# Designing a minibinder for a Zhouia PAS domain-containing protein

Target, a PAS domain-containing protein from Zhouia: MKTLKSSGAPLVCWDIYGSFMKDQTNLINKQNDLEVLSYLKKLNRWKTDIHSIVDQVHYDALVLTDTKQEIKWISKGFKQMTGYSIKNTIGRKPKFLQGKDTCPTTLNFIRRMLREQVPFSAKLTNYRKNGEAYHCQINVIPLKNNQNRTTHFIALENETQYNR

Starting binder: NKKEKLKEIEEMKKILKKELKEAEKIEEYFDKTGPSEEADNAVFFMISMLYAMLDELDKQEKEL

Folding the sequences together gives this model.
């Protein structure tokens, strides 16, 4: 990355360059996510077309859980969003992301929708590994196998901004 | 037979767990040093696949 201090380069040039580099990183991460999900689809015999869903929408992070809510996989974007590595997340339930400002009514709604095994959306406050609160919209989709049984849930997550 | 299949699964899990442990050491090093995005993505992908393979072997073991 070249320094631009001495020349006074226009801010619009830096904004365009930064946006382009972010777009290239997002494409690489999405390709890797799709490859892992393709492998997991074969292993679990999912009939749900998760590949098309993930390919067509914007997300900051993905989290895959089983029916016990234990994390089986996270995307690179999840590590970037939360600071937690794969090692520090696999086998844990996502509740470790919650904290004092996470709304109990929202948690009860999420718990009910997971029990009913239906697609749903929710917004909640979570906490990064460094303790910083962040606001997140999740879109959760149950993944059904070829016997029409839900085996996993995938959450597509987007960090949101709040004006306080 | 069932006994031979269980032995094969256990031997494969041992190999994959060793590889996972080494990959996780590399990830921890990368977290501290900030290497190229390509190297970081490759290690993350490898760890992801190793966990998926171990989970599949656990399932096969339970089905025996």
């Amino acid at each position: 990355m070249k320094t631009l201090k001495s020349s006074g380069a226009p801010l619009v040039c830096w904004d365009i360059y930064g946006s382009f580099m972010k777009d290239q990183t997002n494409l690489i991460n999405k390709q890797n996510d799709l490859e892992v999900l393709s492998y997991l689809k074969k292993l679990n015999r999912w009939k749900t077309d998760i590949h098309s869903i993930v390919d067509q929408v914007h997300y900051d992070a993905l989290v895959l859980t089983d029916t016990k809510q234990e994390i089986k996989w996270i995307s690179k974007g999840f590590k970037q969003m939360t600071g937690y590595s794969i090692k520090n997340t696999i086998g844990r339930k996502p509740k470790f992301l919650q904290g004092k400002d996470t709304c109990p009514t929202t948690l009860n709604f999420i718990r009910r929708m997971l029990r009913e095994q239906v697609p749903f959306s929710a917004k909640l406050t979570n906490y990064r590994k460094n303790g910083e609160a962040y606001h997140c919209q999740i879109n959760v989709i149950p993944l059904k196998n070829n016997q029409n049984r839900t085996t996993h849930f995938i959450a597509l997550e987007n960090e949101t901004q709040y004006n306080r | 037979n069932k006994k031979e299949k269980l032995k094969e699964i256990e031997e494969m899990k041992k190999i994959l767990k060793k590889e996972l442990k080494e990959a996780e050491k590399i990830e921890e090093y990368f977290d501290k040093t900030g290497p190229s995005e390509e190297a970081d993505n490759a290690v993350f992908f490898m760890i992801s696949m190793l966990y998926a393979m171990l989970d599949e072997l656990d399932k096969q073991e339970k089905e025996l």

All structures and binding effects described here are computational predictions, not measurements.

## The binder's second helix

Q: Is the starting binder improved by N41->S + F44->H + I47->V?

A: It appears so; predicted binding improves. F44 lies against target I74, S75, K76, K79 and I86. H44 keeps all but K79 and adds hydrogen bonds to the backbone of I74 and K76, which phenylalanine cannot make. S41 hydrogen-bonds to target N29 instead of K76, and V47 still meets target I86. A ring that both packs and hydrogen-bonds plausibly helps, though no mutation is tested alone. This design becomes the template, the best so far, on which subsequent trials build.

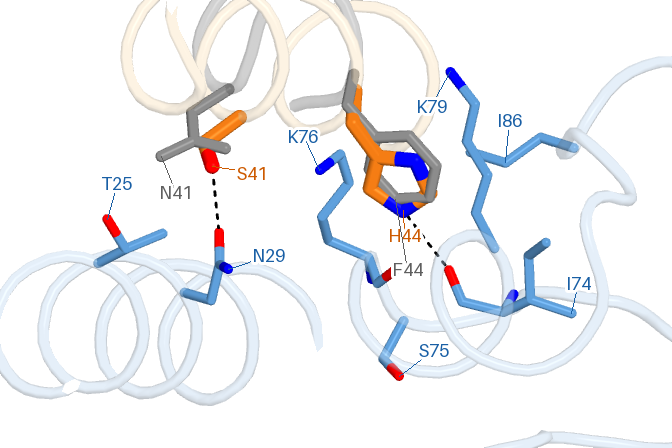
F44->H and N41->S near target N29, I74 and K76, with old side chains gray, new ones orange and target residues blue. Throughout, dashed lines are the polar contacts of just the one model drawn; only those that persist from model to model count as bonds in the text.

Q: Does E22->K + S48->G + K59->R make the binder stickier?

A: No, it is predicted to be less sticky. Glycine removes S48's hydrogen bond to target W73 and its contact with V36, while R59 loses K59's hydrogen bond to target N44. Position 22 makes no lasting contact either way. Either loss could contribute, and the template stays.

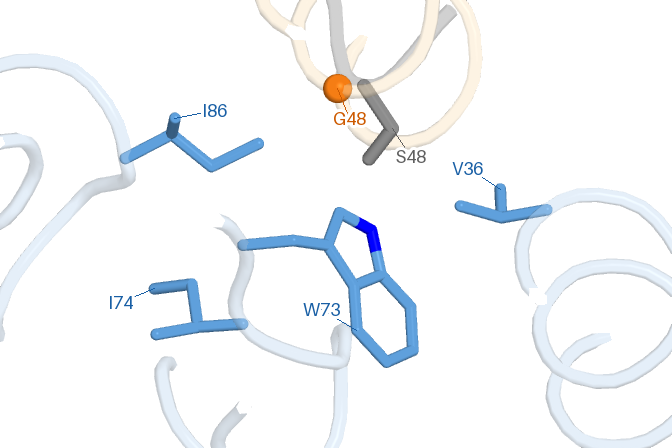
S48->G beside target V36, W73 and I86.

Q: Is the N1->G + K18->P + E56->N variant going to bind worse?

A: No, about equally in the prediction, so it is not adopted. Binder positions 1 and 18 lie off the interface, and even proline in the first helix has no evident net cost. N56 rests against target L43 as E56 does, suggesting that this contact needs no charge.

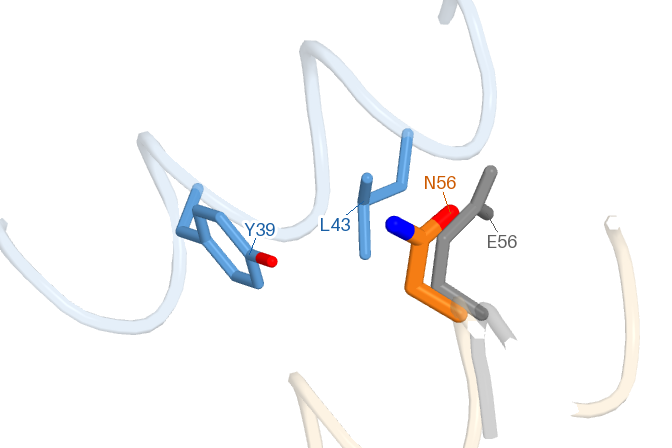
E56->N beside target Y39 and L43.

Q: Compared with the template, does E28->D + F45->L + M53->Q improve binding?

A: No, predicted binding is on a par, and the template stands. D28 preserves the salt bridge to target K87, and Q53 still touches target Y39. The smaller L45 keeps F45's contacts with target N32 and E35 but not V36, so an aromatic ring seems optional here.

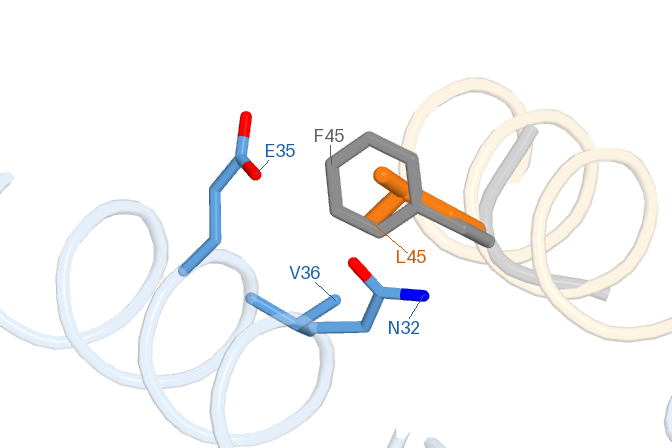
F45->L beside target N32, E35 and V36.

## Around target W73 and K87

Q: Does K17->R + D40->Q + A52->L do anything to binding?

A: Yes, it strengthens predicted binding, and this design becomes the template. A52 touches target Y39, whereas the longer L52 reaches target L40 and W73. Binder D55 also settles against target K72. Meanwhile, Q40 gives up D40's salt bridges to target K76 and K79, binder E28 loses its bridge to K87, and binder S48 and M49 leave target V36. Position 17 stays off the interface. Burying leucine against hydrophobic side chains probably outweighs the losses, although its effect is not isolated.

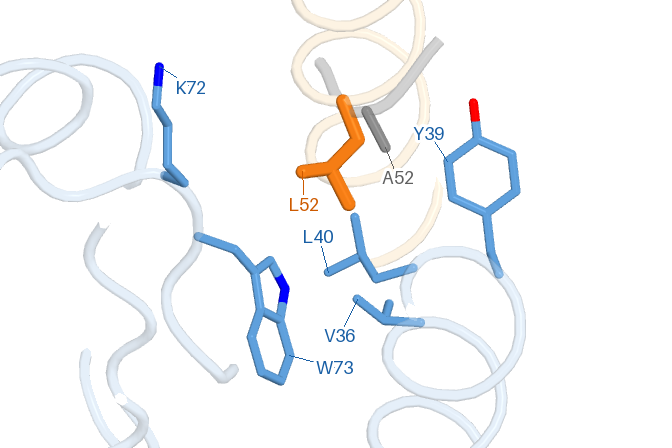
A52->L among target Y39, L40 and W73.

Q: Is the binder improved by E24->N + E27->D + S48->G?

A: It appears not; predicted binding hardly changes, and the template stays. N24 still touches target K87, and D27 keeps the salt bridge to target K79. G48 again loses the hydrogen bond to target W73, while binder E28 regains its bridge to K87 and H44 adds contacts with target S75 and K79. The serine's bond therefore seems dispensable in this setting.

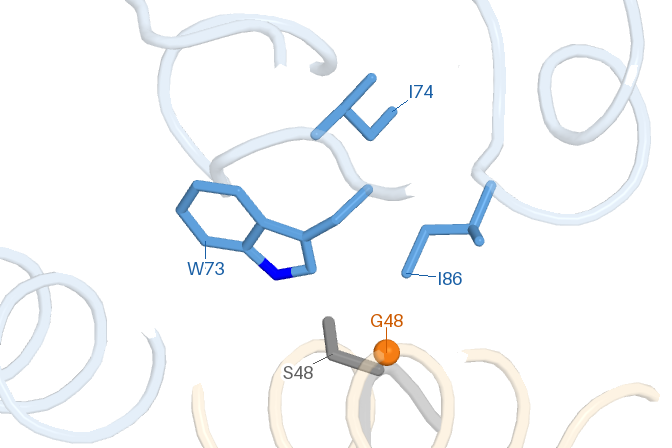
S48->G beside target W73, I74 and I86.

Q: Does E24->Y + F45->Y + S48->K make the binder stickier?

A: No, it is predicted to be far less sticky and is dropped. The binder docks differently: Y45 lies against target F20, V57 and H58 instead of N32, E35 and V36. K48 only grazes target Q56 and V57, and Y24 loses target K87. A long, charged lysine may not fit where serine meets target W73, though either tyrosine could contribute.

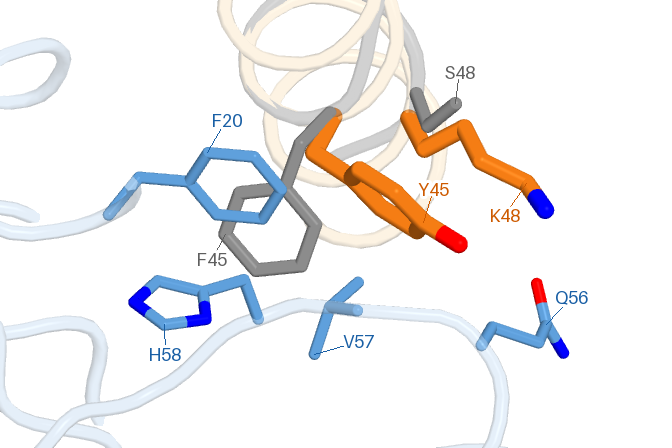
F45->Y and S48->K near target F20, Q56, V57 and H58, with the old binder overlaid on the new pose.

Q: Is the E24->N + F30->Y + E56->H variant going to bind worse?

A: No, it is expected to bind about equally, leaving the template in place. N24 and H56 retain the glutamates' contacts with target K87 and L43, respectively, and position 30 stays off the interface. Both contact sites seem to accept uncharged polar side chains.

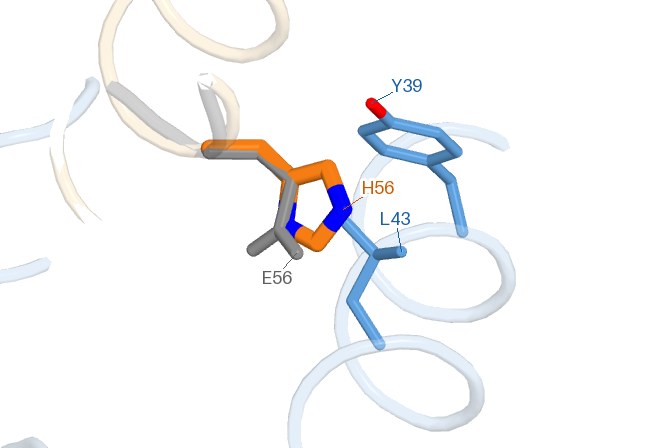
E56->H near target Y39 and L43, with the old binder overlaid on the new pose.

Q: Compared with the template, does E27->L + Y51->F + L52->A improve binding?

A: No, predicted binding declines sharply, with no reliable placement of the binder, so the template stays. The mutations remove the charge facing target K79, the hydroxyl of the ring against target I86 and I90, and the bulk reaching target L40 and W73. Earlier designs dock with A52, so that reversal alone seems an incomplete explanation.

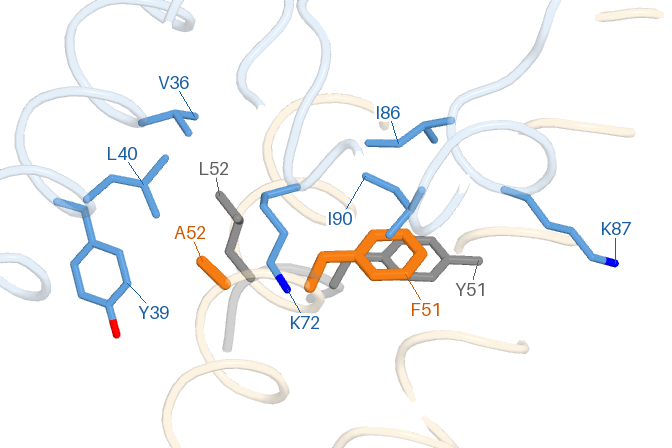
L52->A and Y51->F with target L40, I86 and I90.

## The acids facing target lysines

Q: Does E24->I + D31->A + E37->Q do anything to binding?

A: Yes, it weakens predicted binding and is set aside. A31 loses the salt bridge to target K79. Q37 still touches target T25 but trades its salt bridge to K76 for a hydrogen bond, and I24 only brushes target K87. Although binder E28 pairs with K87 and S41 with K76, neutralizing acids beside these lysines probably costs more.

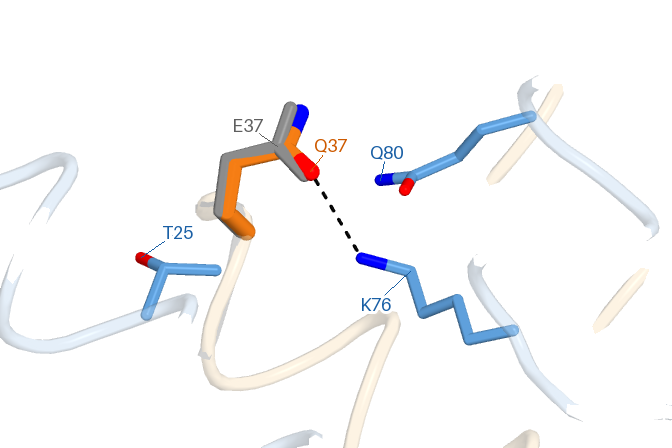
E37->Q beside target T25, K76 and Q80.

Q: Is the binder improved by E24->N + K32->R + S48->G?

A: It appears not; predicted binding is much the same, and the template remains. N24 keeps its contact with target K87, and binder position 32 is off the interface. G48 loses the bond to target W73, while binder H44 gains one to the target S75 backbone and M49 meets target V36. Such neighbouring adjustments may compensate.

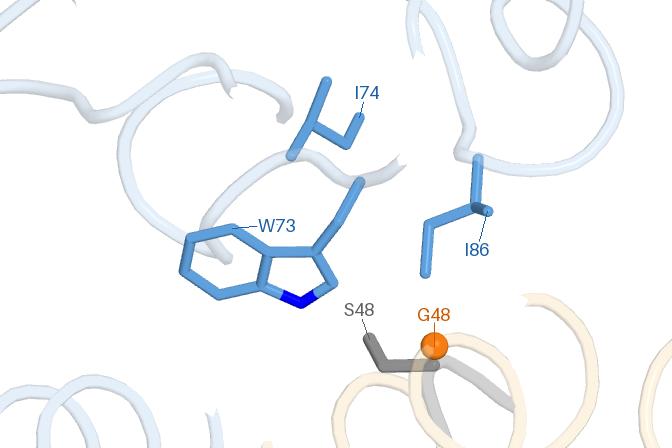
S48->G near target W73, I74 and I86.

Q: Does E27->Q + F45->M + D55->E make the binder stickier?

A: No, it is modelled as far less sticky and is not kept. Q27 loses the salt bridge to target K79. E55 still pairs with target K72 but no longer nestles against it, and M45 retains F45's partners. Since D27 is tolerated, the lost charge is a reasonable suspect, though these modest contact changes do not fully explain so large a drop.

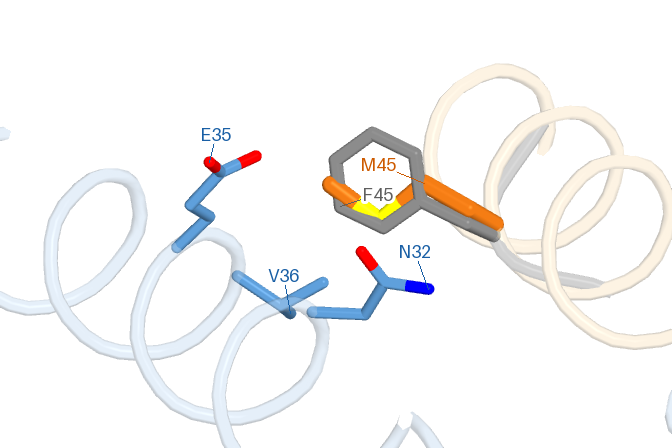
F45->M beside target N32, E35 and V36.

Q: Is the D31->W + E38->L + L52->W variant going to bind worse?

A: Yes, far worse in the prediction, so the template stays. W31 lies against target K79 and Q80 without a salt bridge, and L38 largely loses E38's contact with target I28. W52 keeps target L40 but exchanges W73 for L64, K72 and H152. The binder shifts, separating its E27, M49 and E56 from target K79, Y39 and L43, respectively. Tryptophan may be too bulky for the leucine's site.

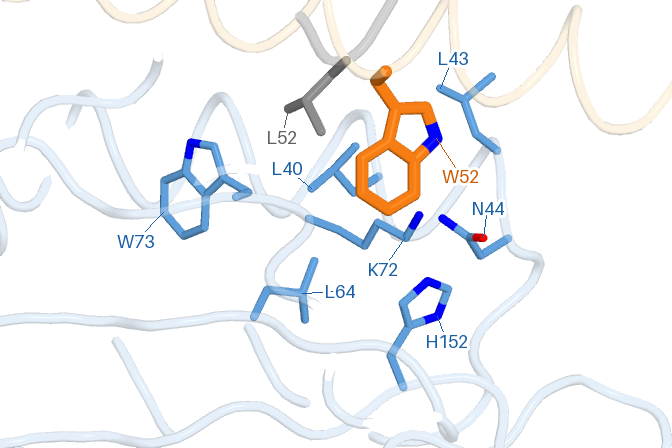
L52->W among target L40, L64, K72, W73 and H152.

## The two ends of the contact helix

Q: Compared with the template, does E24->M + Y51->E + D55->E improve binding?

A: No, predicted binding falls steeply and the variant is dropped. No dependable complex emerges, so its contacts are unknown. Glutamate replaces the ring covering target I86 and I90 with a charge, probably a poor match for isoleucines. The changes facing target K87 and K72 may add to the loss.

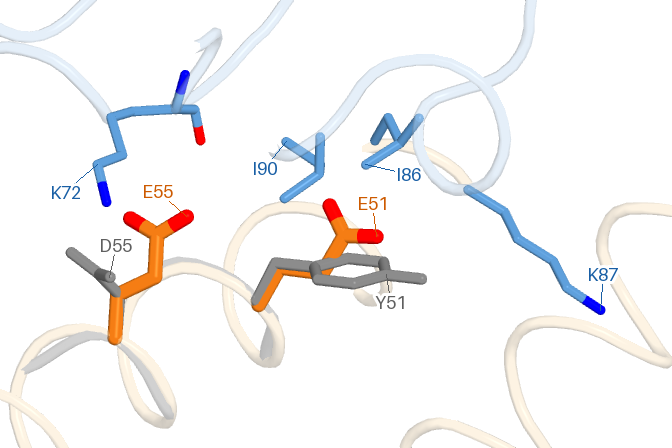
Y51->E and D55->E near target K72, I86 and I90, with the variant overlaid on the earlier design's pose.

Q: Does E37->G + S48->F + L52->E do anything to binding?

A: Yes, it greatly weakens predicted binding, leaving the binder's position uncertain and the template unchanged. Glycine removes the acid paired with target K76, phenylalanine may crowd target W73, and glutamate puts a charge where leucine meets target L40 and W73. Any of these could be responsible.

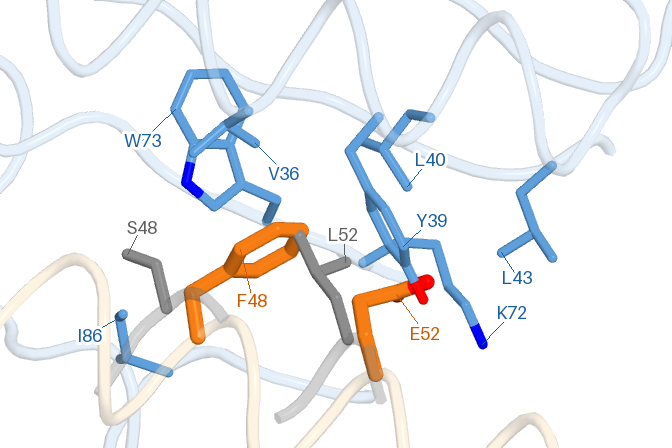
S48->F and L52->E with target V36, L40 and W73.

Q: Is the binder improved by E38->Y + V47->M + E56->F?

A: It appears not; predicted binding worsens, and the template stays. Y38 keeps target I28 and adds M21, M47 still meets target I86, and F56 still meets target L43. Binder E24 even gains a salt bridge to target K87. These contacts do not explain the decline.

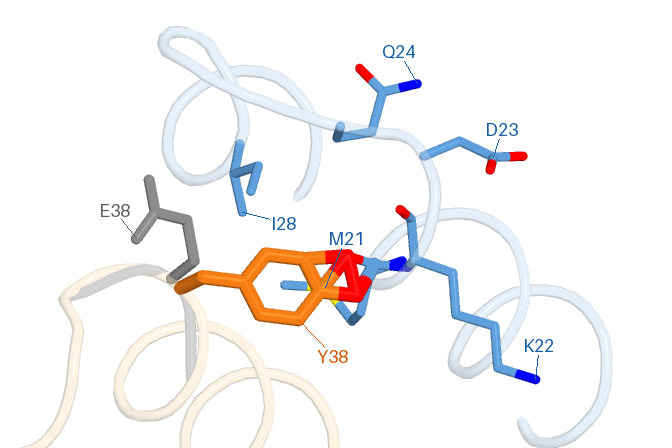
E38->Y near target M21 and I28, with the old binder overlaid on the new pose.

Q: Does D31->E + Y51->F + M53->L make the binder stickier?

A: No, it is predicted to be far less sticky and is discarded. E31 keeps the salt bridge to target K79, F51 keeps target I86 and I90 and adds K87, and position 53 still only skims target Y39. Binder D55 fits less closely against target K72, which hardly accounts for the drop. Both variants with F51 fare poorly, hinting that the tyrosine hydroxyl matters.

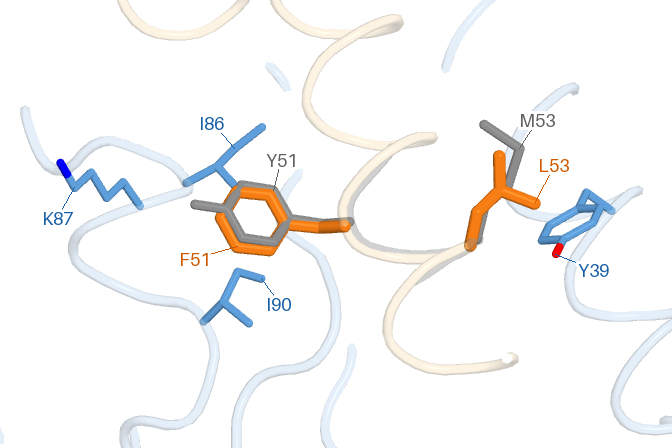
Y51->F and M53->L near target Y39, I86, K87 and I90.

Q: Is the E24->P + E37->L + E38->I variant going to bind worse?

A: Yes, it is expected to bind far worse and is not adopted. L37 still touches target T25 but cannot form a salt bridge with K76. I38 and P24 keep their contacts with target I28 and K87, though proline may strain the first helix. Every variant that removes E37's charge loses ground, suggesting that the bridge matters.

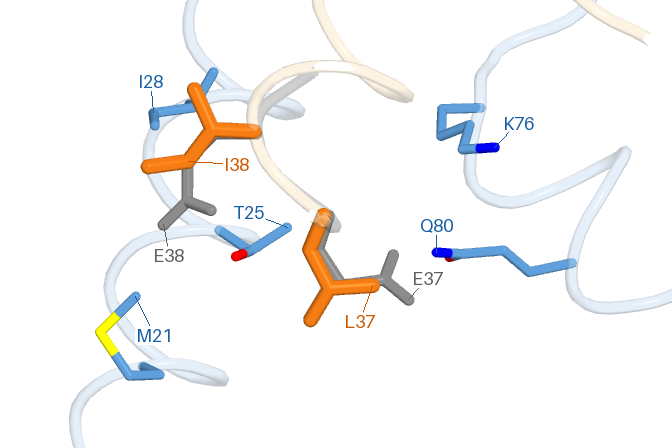
E37->L and E38->I beside target T25, I28 and K76.

## The whole interface

Q: Which design is best overall?

A: The template carrying K17->R + D40->Q + N41->S + F44->H + I47->V + A52->L. Its complex is confidently modelled, and it is predicted to bind far better than the starting binder.

Final binder: NKKEKLKEIEEMKKILRKELKEAEKIEEYFDKTGPSEEAQSAVHFMVSMLYLMLDELDKQEKEL

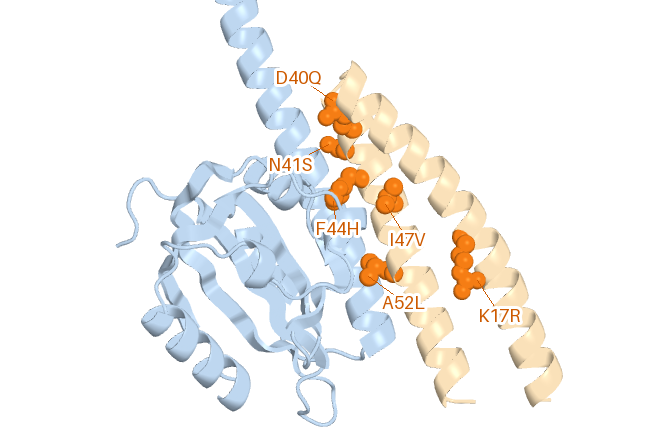
The final complex, with the target pale blue, the binder pale orange and side chains that differ from the start as orange spheres.

Q: What does this target want from a binder?

A: The predictions favor a second helix that combines fitted hydrophobic contacts with hydrogen bonds, although every trial changes several residues, so individual preferences are inferred. Binder H44 bonds to the backbone of target I74 and K76, and S41 to target N29. Phenylalanine or leucine at 45 lies along target N32 and E35. V47 meets target I86, Y51 covers target I86 and I90, and a medium-sized hydrophobe, L52, reaches target L40 and W73. Position 48, beside target W73, appears to need a small residue, preferably serine.

Around this core, the predictions favor acids facing the target's lysines: binder positions 27 and 31 for K79, E37 for K76, and D55 for K72. Binder positions 24 and 56 tolerate some uncharged polar replacements. The predictions argue against neutralizing those key acids, lengthening D55, enlarging position 48, replacing Y51 even with phenylalanine, or putting a charge or a tryptophan at 52.